The target is the DUF7683 domain-containing protein from Treponema.

Target sequence: MLERSITIFDNKTELLIKEIVITPNFSLLKKKYKEELNTDPLLYYEYEIKKDDVEFYKKLIDIDFEFDKYSYFLSCSEVK

Starting antibody Fv, heavy chain (H:) and light chain (L:), each numbered sequentially: VH: EVKLLESGPGLVAPSESLSITCTISGFSLRQLTVSWIRQPPGKGLEWLGVIAGISLTFFNSLFKSRLSITRDNSKSQVFLEMDSLQTDDTAMYYCAKITDPDEENYWGQGTSVTVSS VL: EIVMTQSPKFMSTSIGDRVNITCKATQNVDKFVTWYQQKPGQSPQALIFLASKRYTGVPARFTGSGSGTDFTLTINNVKSEDLADYFCLQGLDEPHTFGSGTKLEIK

Predicted complex (target, then binder):
């Protein structure tokens, strides 16, 4: 079973510090990442969340993005 | 600017294992998706597998029983391991970031692996 | 797994010519096809994604077309630097699979 999340990494240590599970509308996700479907039609790969993406992700998660300190990714993982 | 560099053993005896390291520089942890591709001498490209995110991996079914892909973010490294090598595993091995169509396609220069007694 | 059948295997052409290289998939792959160029002694370089979109920096003389099962890379006004092997790649299913390649030689 695959689970989508936002993963948060510390820019200085480069370690995963938090994983927040999300249940996004997949049609909206495909529209946002339509070019990435070229090699990843189910969007299983990692996609960095940048400043231009914040408005999209504010609908999915209630956090303050601190890009100076952290890097944020749309991630997919296998539930064990 | 992203750079990928493969480092491997060069020569491997038949039935032995292969370990190749992909070192990523010019990039913070944001490059979390790395693909492995090989090219036998004078032949085409074979996609081996990919590591996405923390530990999500996909493998070419022809190789899946003897492949492992892992990562160490603290060293900015991704590792390819392949067991039970045979002479037809002789190839140039590449690590690449090939999933970002709006960015430059990033391939390492490759590392040559020869399987011979 | 999806097989990409590429033709021709080998092509010899002249500067200024128009060249077509085709890939045929064993099943519908939508537009999820990438075309690569590999010059002698170099790593592959991406030319086209989503069947028809050029990567940044790729000359306009490289064009891609097709959807479903039939795909074509067209090189207009071939130049000496186009001496290379060319590969298609389908991205619909893992394992992603490359075409067998086309070696383009310039007379």

The structures, and the verdicts on whether each change raised, lowered or preserved binding, all came from computation; nothing here was measured.

## Trial 1: H:G53F with L:L92F

Together, H:G53F and L:L92F in the binder were expected to lower affinity for the target, so the starting design remained the working design. H:G53, in CDR-H2, had only grazed the target's E46, and L:L92, in CDR-L3, had only grazed its P41. The mutant's contacts at both sites could not be modelled reliably. Two large aromatic rings may simply have been too bulky there, though the pair cannot be separated.

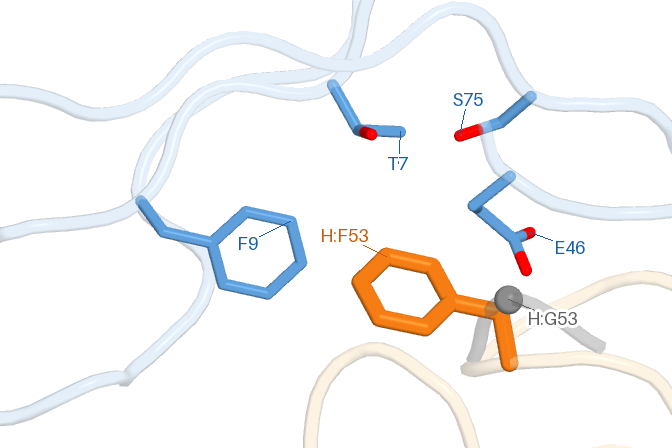
Close-up of H:G53F, with the old side chain in gray, the new one in orange and the target's residues, including F9, E46 and S75, in blue. Throughout, dashed lines are the polar contacts of just the one model drawn; the text counts only contacts that most of the models share.

## Trial 2: L:E94G

The swap L:E94G was predicted to render the binder less potent than the working design, which stayed in place. In CDR-L3, L:E94 had hydrogen-bonded to the target's Y45, while its negative charge sat uncomfortably near the target's D40. Glycine relieved that repulsion but had no side chain with which to hold Y45, and the loss probably outweighed the relief.

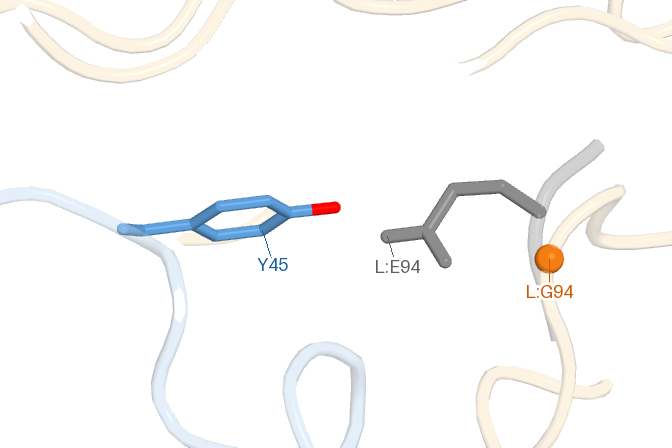
Close-up of L:E94G beside the target's Y45.

## Trial 3: H:L32G

Carrying H:L32G, the binder was predicted to be impaired in binding relative to the working design, and the swap was dropped. H:L32 lies in CDR-H1 and had no steady contact with the target, so the contacts don't explain the result. An indirect effect is plausible: glycine removes a greasy side chain and makes the loop more flexible.

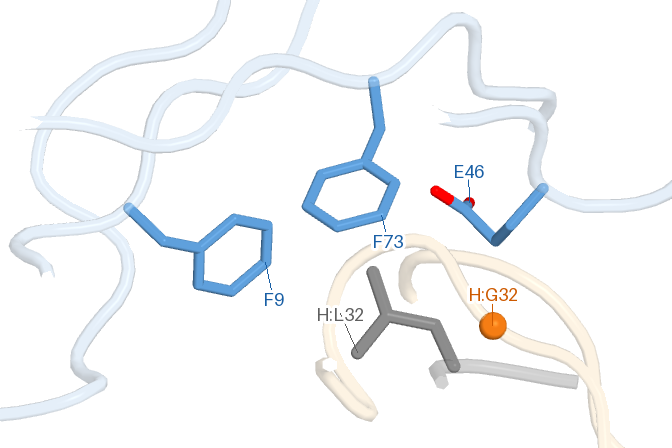
Close-up of H:L32G, laid onto the earlier design's pose, near the target's F9, E46 and F73.

## Trial 4: L:T34V with L:H96F

With L:T34V and L:H96F together, predicted binding came out weaker than for the working design, which was kept. L:T34, in CDR-L1, had hydrogen-bonded to the target's N38. L:H96, in CDR-L3, had hydrogen-bonded to the backbone of T39 and to Y45. Valine and phenylalanine have side chains that cannot make such bonds, which likely hurt at this polar patch, but the result doesn't say which swap cost more.

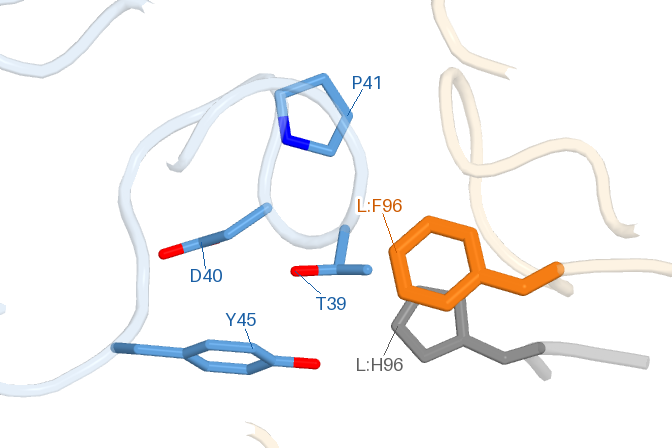
Close-up of L:H96F, with the target's T39, D40, P41 and Y45.

## Trial 5: L:H96N

The L:H96N mutant was predicted to engage the target less strongly than the working design did, and it was not carried forward. This swap tested the histidine position alone. Asparagine is also polar, yet no dependable replacement emerged for the bonds to the target's T39 backbone and Y45. Polarity by itself seems not to be enough; asparagine is smaller than histidine and lacks its ring.

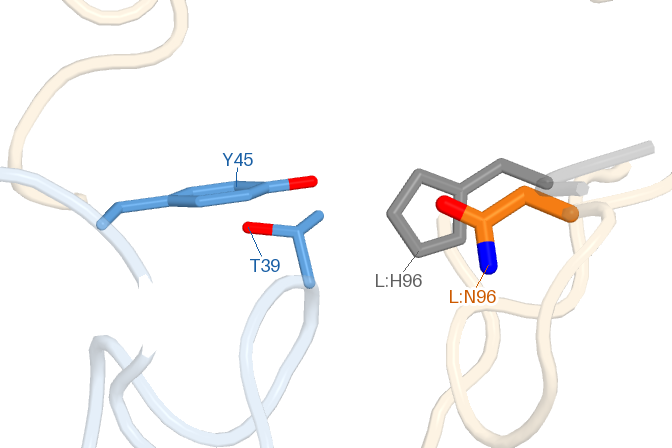
Close-up of L:H96N, with the target's T39 and Y45.

## Trial 6: H:L29R with L:E94P

The model had H:L29R and L:E94P together leaving the interface about as strong as before, so the working design did not change. H:L29, in CDR-H1, had no steady contact; arginine there only brushed the target's E14. At L:94, proline gave up the hydrogen bond to the target's Y45 but rested against that same residue, and it removed the like charge near D40. Those effects may roughly have cancelled.

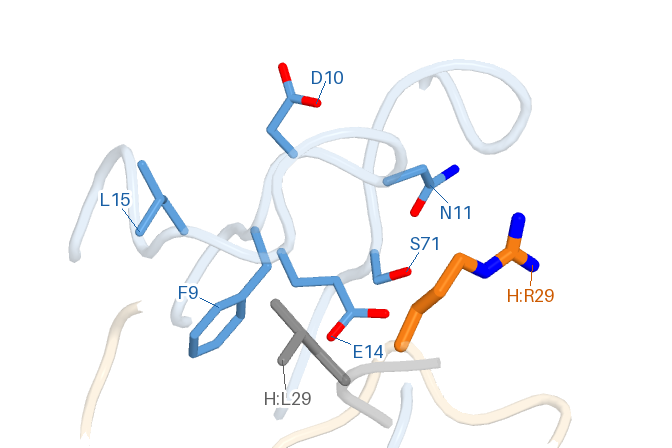
Close-up of H:L29R, with the target's F9, N11 and E14 among the residues drawn.

## Trial 7: H:A52E with H:P101Y

Together, H:A52E and H:P101Y were expected to lower affinity for the target, and neither was kept. H:A52, in CDR-H2, had nestled against the target's Y45, and H:P101, in CDR-H3, against its E35. No trustworthy contacts were modelled for either replacement. Both new side chains are much larger than the old ones, so crowding is a reasonable suspicion, with the blame unassigned.

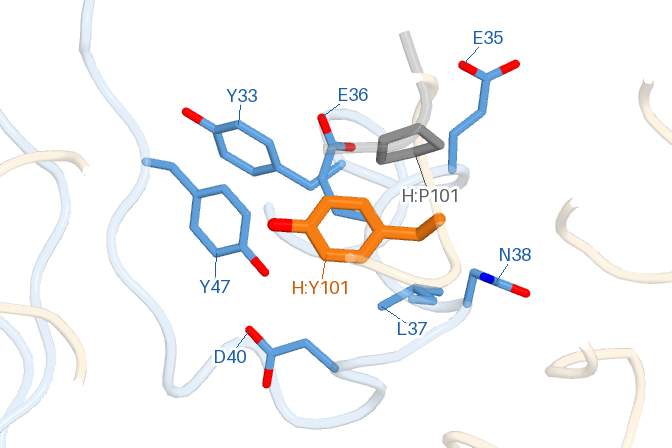
Close-up of H:P101Y, laid onto the earlier design's pose, near the target's E35, E36 and N38 among others.

## Trial 8: L:F32A

The swap L:F32A was predicted to make the binder less potent than the working design, which stood. From CDR-L1, the ring of L:F32 had covered the target's L37, N38 and P41. Alanine is too small to cover all three, and the lost nonpolar contact is the likely reason for the weaker result.

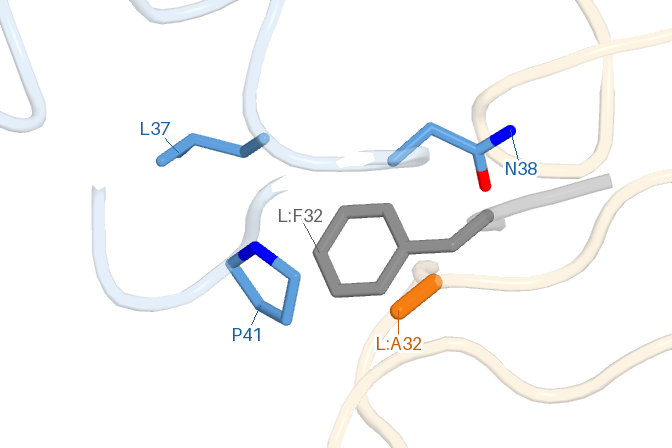
Close-up of L:F32A, with the target's L37, N38 and P41.

## Trial 9: H:L29R with H:G53S

Carrying H:L29R and H:G53S, the binder was predicted to be improved in binding, and this mutant became the working design. H:R29 now formed a salt bridge with the target's E14, where leucine had made no steady contact. H:S53 lay against the target's E46 and hydrogen-bonded to the backbone of C76. Nearby, H:A52 gained a backbone-to-backbone hydrogen bond with E46, and H:R71 a salt bridge with it. Positive charge facing acidic residues probably helped, but the two swaps' shares are unknown.

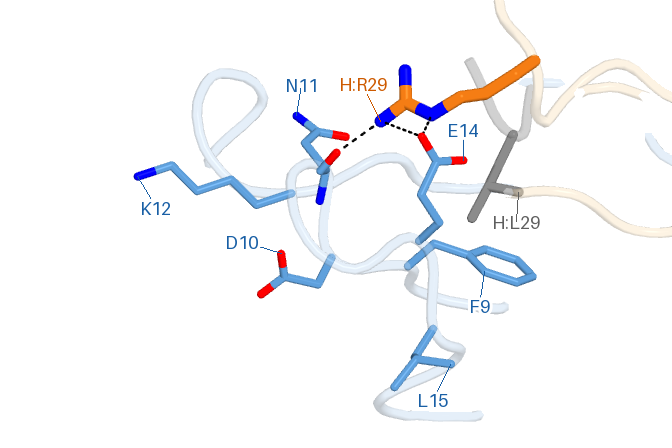
Close-up of H:L29R, with the target's N11, K12 and E14 among the residues drawn.

## Trial 10: H:S53F with H:T99S

With H:S53F and H:T99S, predicted binding came out weaker than for the working design, which was retained. Phenylalanine replaced the serine that had bonded to the target's C76 backbone, and it cannot make that bond through its side chain. H:T99, in CDR-H3, had sat against the target's Y45; serine lacks threonine's methyl group and offers less surface. Either loss could have contributed.

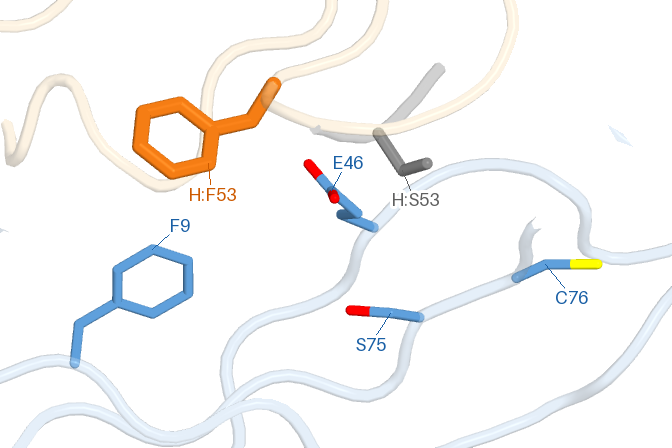
Close-up of H:S53F, with the target's F9, E46, S75 and C76.

## Trial 11: H:D100E with L:L89K

The mutant with H:D100E and L:L89K was predicted to engage the target far less strongly than the working design, which was kept. Neither H:D100, in CDR-H3, nor L:L89, in CDR-L3, had a steady contact with the target, so the contacts offer no explanation for so large a drop. One possibility is that lysine's charge was poorly tolerated where a greasy leucine had been.

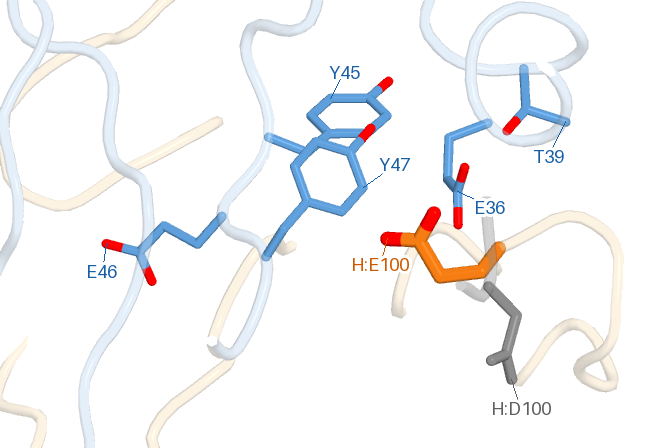
Close-up of H:D100E, with the target's E36, T39 and Y45 among the residues drawn.

## Trial 12: H:R30D with H:L56F

The model had H:R30D and H:L56F together weakening the interface severely, and both were discarded. In CDR-H1, H:R30 had lain against the target's F9 and F73 and hydrogen-bonded to S71. In CDR-H2, H:L56 had covered Y44 and C76. Aspartate reverses the charge on a side of the interface where the target presents E14, which may have been costly, though the phenylalanine could share the blame.

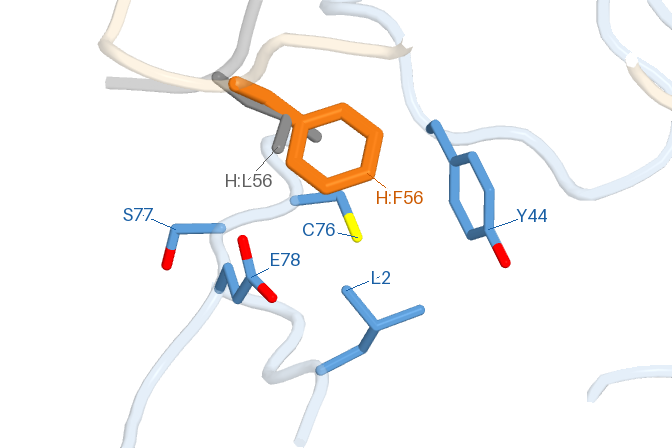
Close-up of H:L56F, with the target's L2, Y44 and C76 among the residues drawn.

## Trial 13: H:F58R with L:F32E

Together, H:F58R and L:F32E were expected to lower affinity for the target greatly, leaving the working design as it was. H:F58, in CDR-H2, had rested on the target's Y44, and L:F32 on L37, N38 and P41. Each swap put a charged side chain where an aromatic ring had covered the target, probably a poor exchange on both sides.

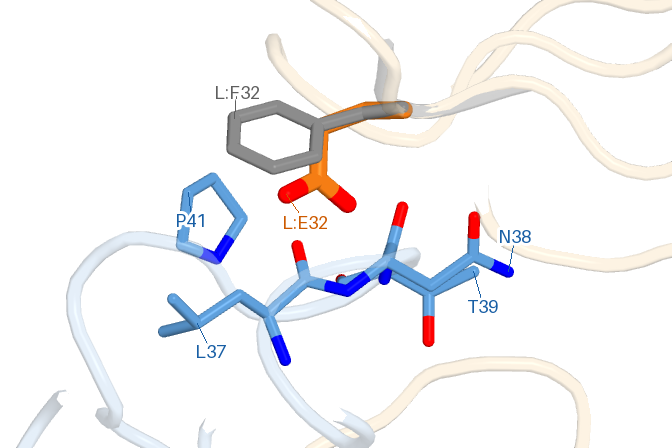
Close-up of L:F32E, laid onto the earlier design's pose, near the target's L37, N38, T39 and P41.

## Trial 14: H:E103N

The swap H:E103N was predicted to render the binder far more potent than the working design, and it was carried forward. H:E103, in CDR-H3, had no steady contact with the target, and neither did the asparagine. The contacts that appeared were elsewhere: H:R30 against the target's N11, H:I54 against L16 and H:N73 against F9. They don't fully explain the size of the gain. Removing a negative charge from a binder that faces several target glutamates may have helped.

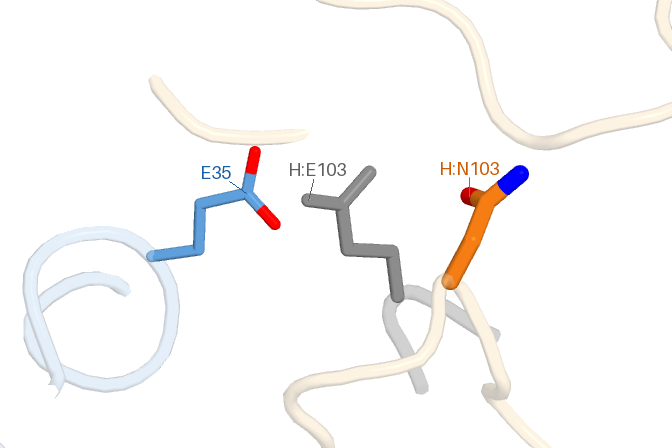
Close-up of H:E103N, with the target's E35.

## Trial 15: H:D102E with L:E94N

Carrying H:D102E and L:E94N, the binder was predicted to be badly impaired in binding, so the working design stood. H:D102, in CDR-H3, had formed a salt bridge with the target's K50; glutamate kept the charge but made no steady contact, perhaps because of its extra length. L:N94 only skimmed Y45, without the hydrogen bond. Although L:H96 gained contact with T39, H:R30 lost its salt bridge with E14, and H:Q31 its bond to the E46 backbone.

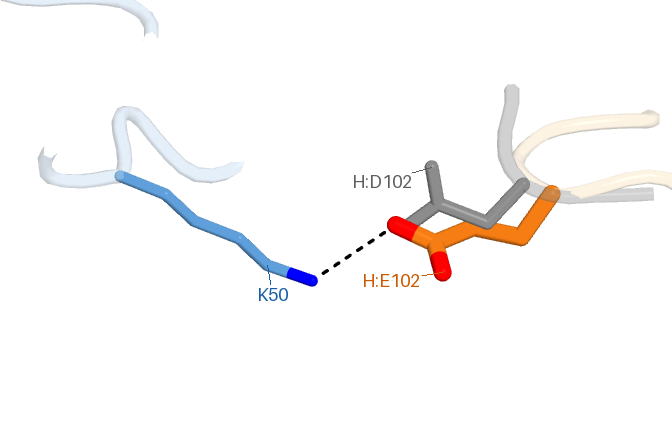
Close-up of H:D102E, with the target's K50.

## Trial 16: H:S55R with H:D100P

With H:S55R and H:D100P, predicted binding came out stronger than for the working design, and this mutant took its place. In CDR-H2, H:S55 had only skimmed the target's C76 and S77; arginine formed a salt bridge with E19 and a hydrogen bond to S77. In CDR-H3, H:P100 settled against N38, where aspartate had made slight contact with E36. H:I54 lost its contacts with F9 and L16. The new charge pairing likely contributed, but the two swaps were not separated.

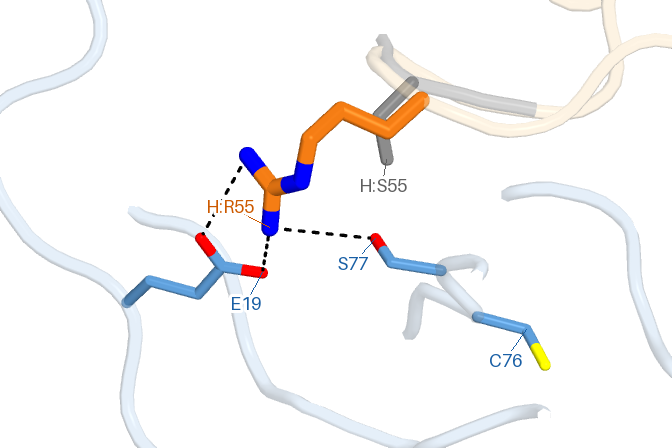
Close-up of H:S55R, with the target's E19, C76 and S77.

## Trial 17: H:A52F with L:F49Y

The mutant with H:A52F and L:F49Y was predicted to engage the target far less strongly than the working design, which was kept. H:A52 had sat against the target's Y45 and shared a backbone-to-backbone hydrogen bond with E46. L:F49, a framework residue, had rested on E35. The much larger side chain at H:52 may have disturbed that close fit, but the added hydroxyl at L:49 can't be ruled out.

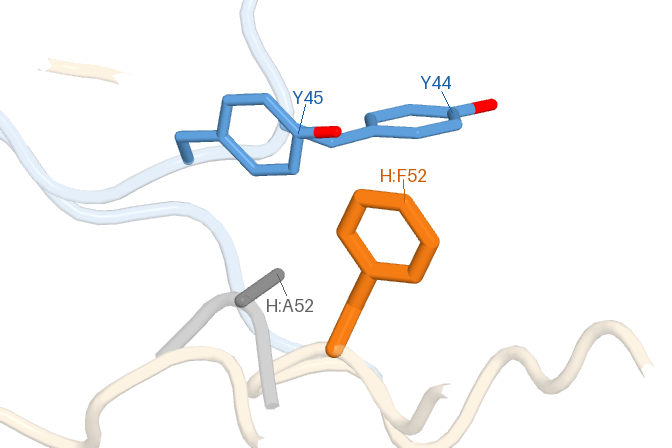
Close-up of H:A52F, with the target's Y44 and Y45.

## Trial 18: H:A52N with H:T99F

The model had H:A52N and H:T99F together weakening the interface severely, and neither was adopted. H:A52 had the same contacts as before, with the target's Y45 and E46. H:T99 now lay against E36 and hydrogen-bonded to T39. Phenylalanine has no hydroxyl to keep that bond, a likely part of the loss, while asparagine brought extra bulk to the alanine site.

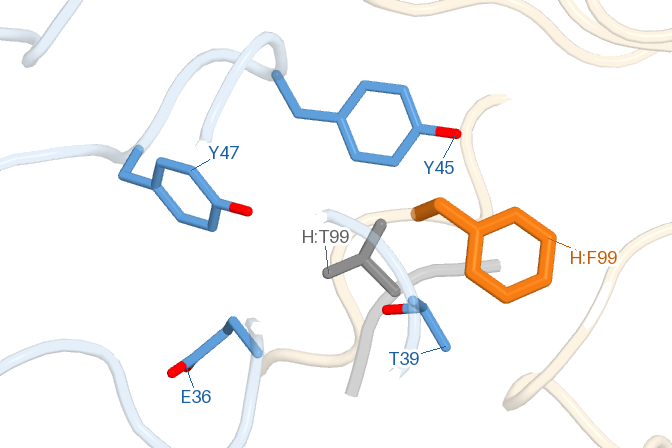
Close-up of H:T99F, with the target's E36, T39, Y45 and Y47.

## The final design

The best design was the mutant from trial 16, carrying H:L29R, H:G53S, H:S55R, H:D100P and H:E103N. It was predicted to bind far better than the starting design.

Final sequence: VH: EVKLLESGPGLVAPSESLSITCTISGFSRRQLTVSWIRQPPGKGLEWLGVIASIRLTFFNSLFKSRLSITRDNSKSQVFLEMDSLQTDDTAMYYCAKITPPDNENYWGQGTSVTVSS VL: EIVMTQSPKFMSTSIGDRVNITCKATQNVDKFVTWYQQKPGQSPQALIFLASKRYTGVPARFTGSGSGTDFTLTINNVKSEDLADYFCLQGLDEPHTFGSGTKLEIK

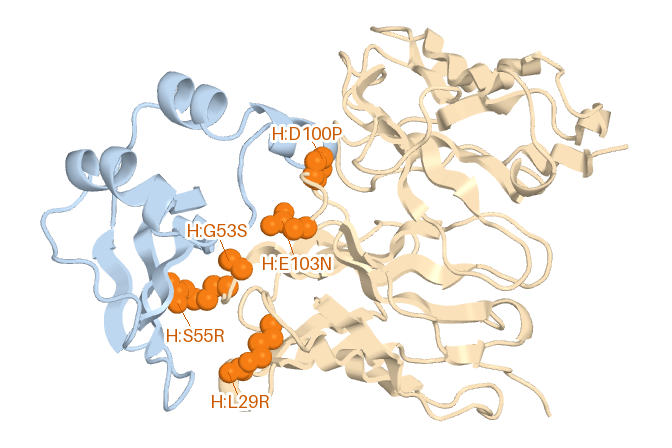
The whole final complex, with the target in pale blue, the binder in pale orange and the side chains that differ from the start as orange spheres.

## What this target wants from a binder

The predictions favor positive charge on the heavy chain opposite the target's acidic residues. In the final model, H:R29 and H:R30 pair with E14, H:R55 with E19 and H:R71 with E46. H:R29 and H:R55 arrived in winning pairs, so their separate worth is uncertain. Removing the negative charge at H:103 was favored on its own, despite making no direct contact.

The heavy chain also needs close, compact contacts. H:52 seems to want a small residue against Y45 and E46, since glutamate, phenylalanine and asparagine all accompanied losses. Serine suited H:53 in a winning pair, while phenylalanine there twice came with a loss. Threonine at H:99 looks worth keeping, as do H:L56 and H:F58 around Y44, though these were tested only in pairs.

On the light chain, L:F32 should stay aromatic to cover L37, N38 and P41: alanine alone weakened predicted binding, and glutamate was part of a much worse pair. L:H96 should stay histidine for T39 and Y45, since even asparagine fell short. L:T34 probably matters for its bond to N38. L:94 needs a side chain that engages Y45; glycine alone was unfavorable, whereas proline was tolerated in a pair.

Above all, the predictions advise against extra bulk at tight sites, charge in place of aromatic rings, and the assumption that residues without target contacts, such as H:L32, can be changed freely.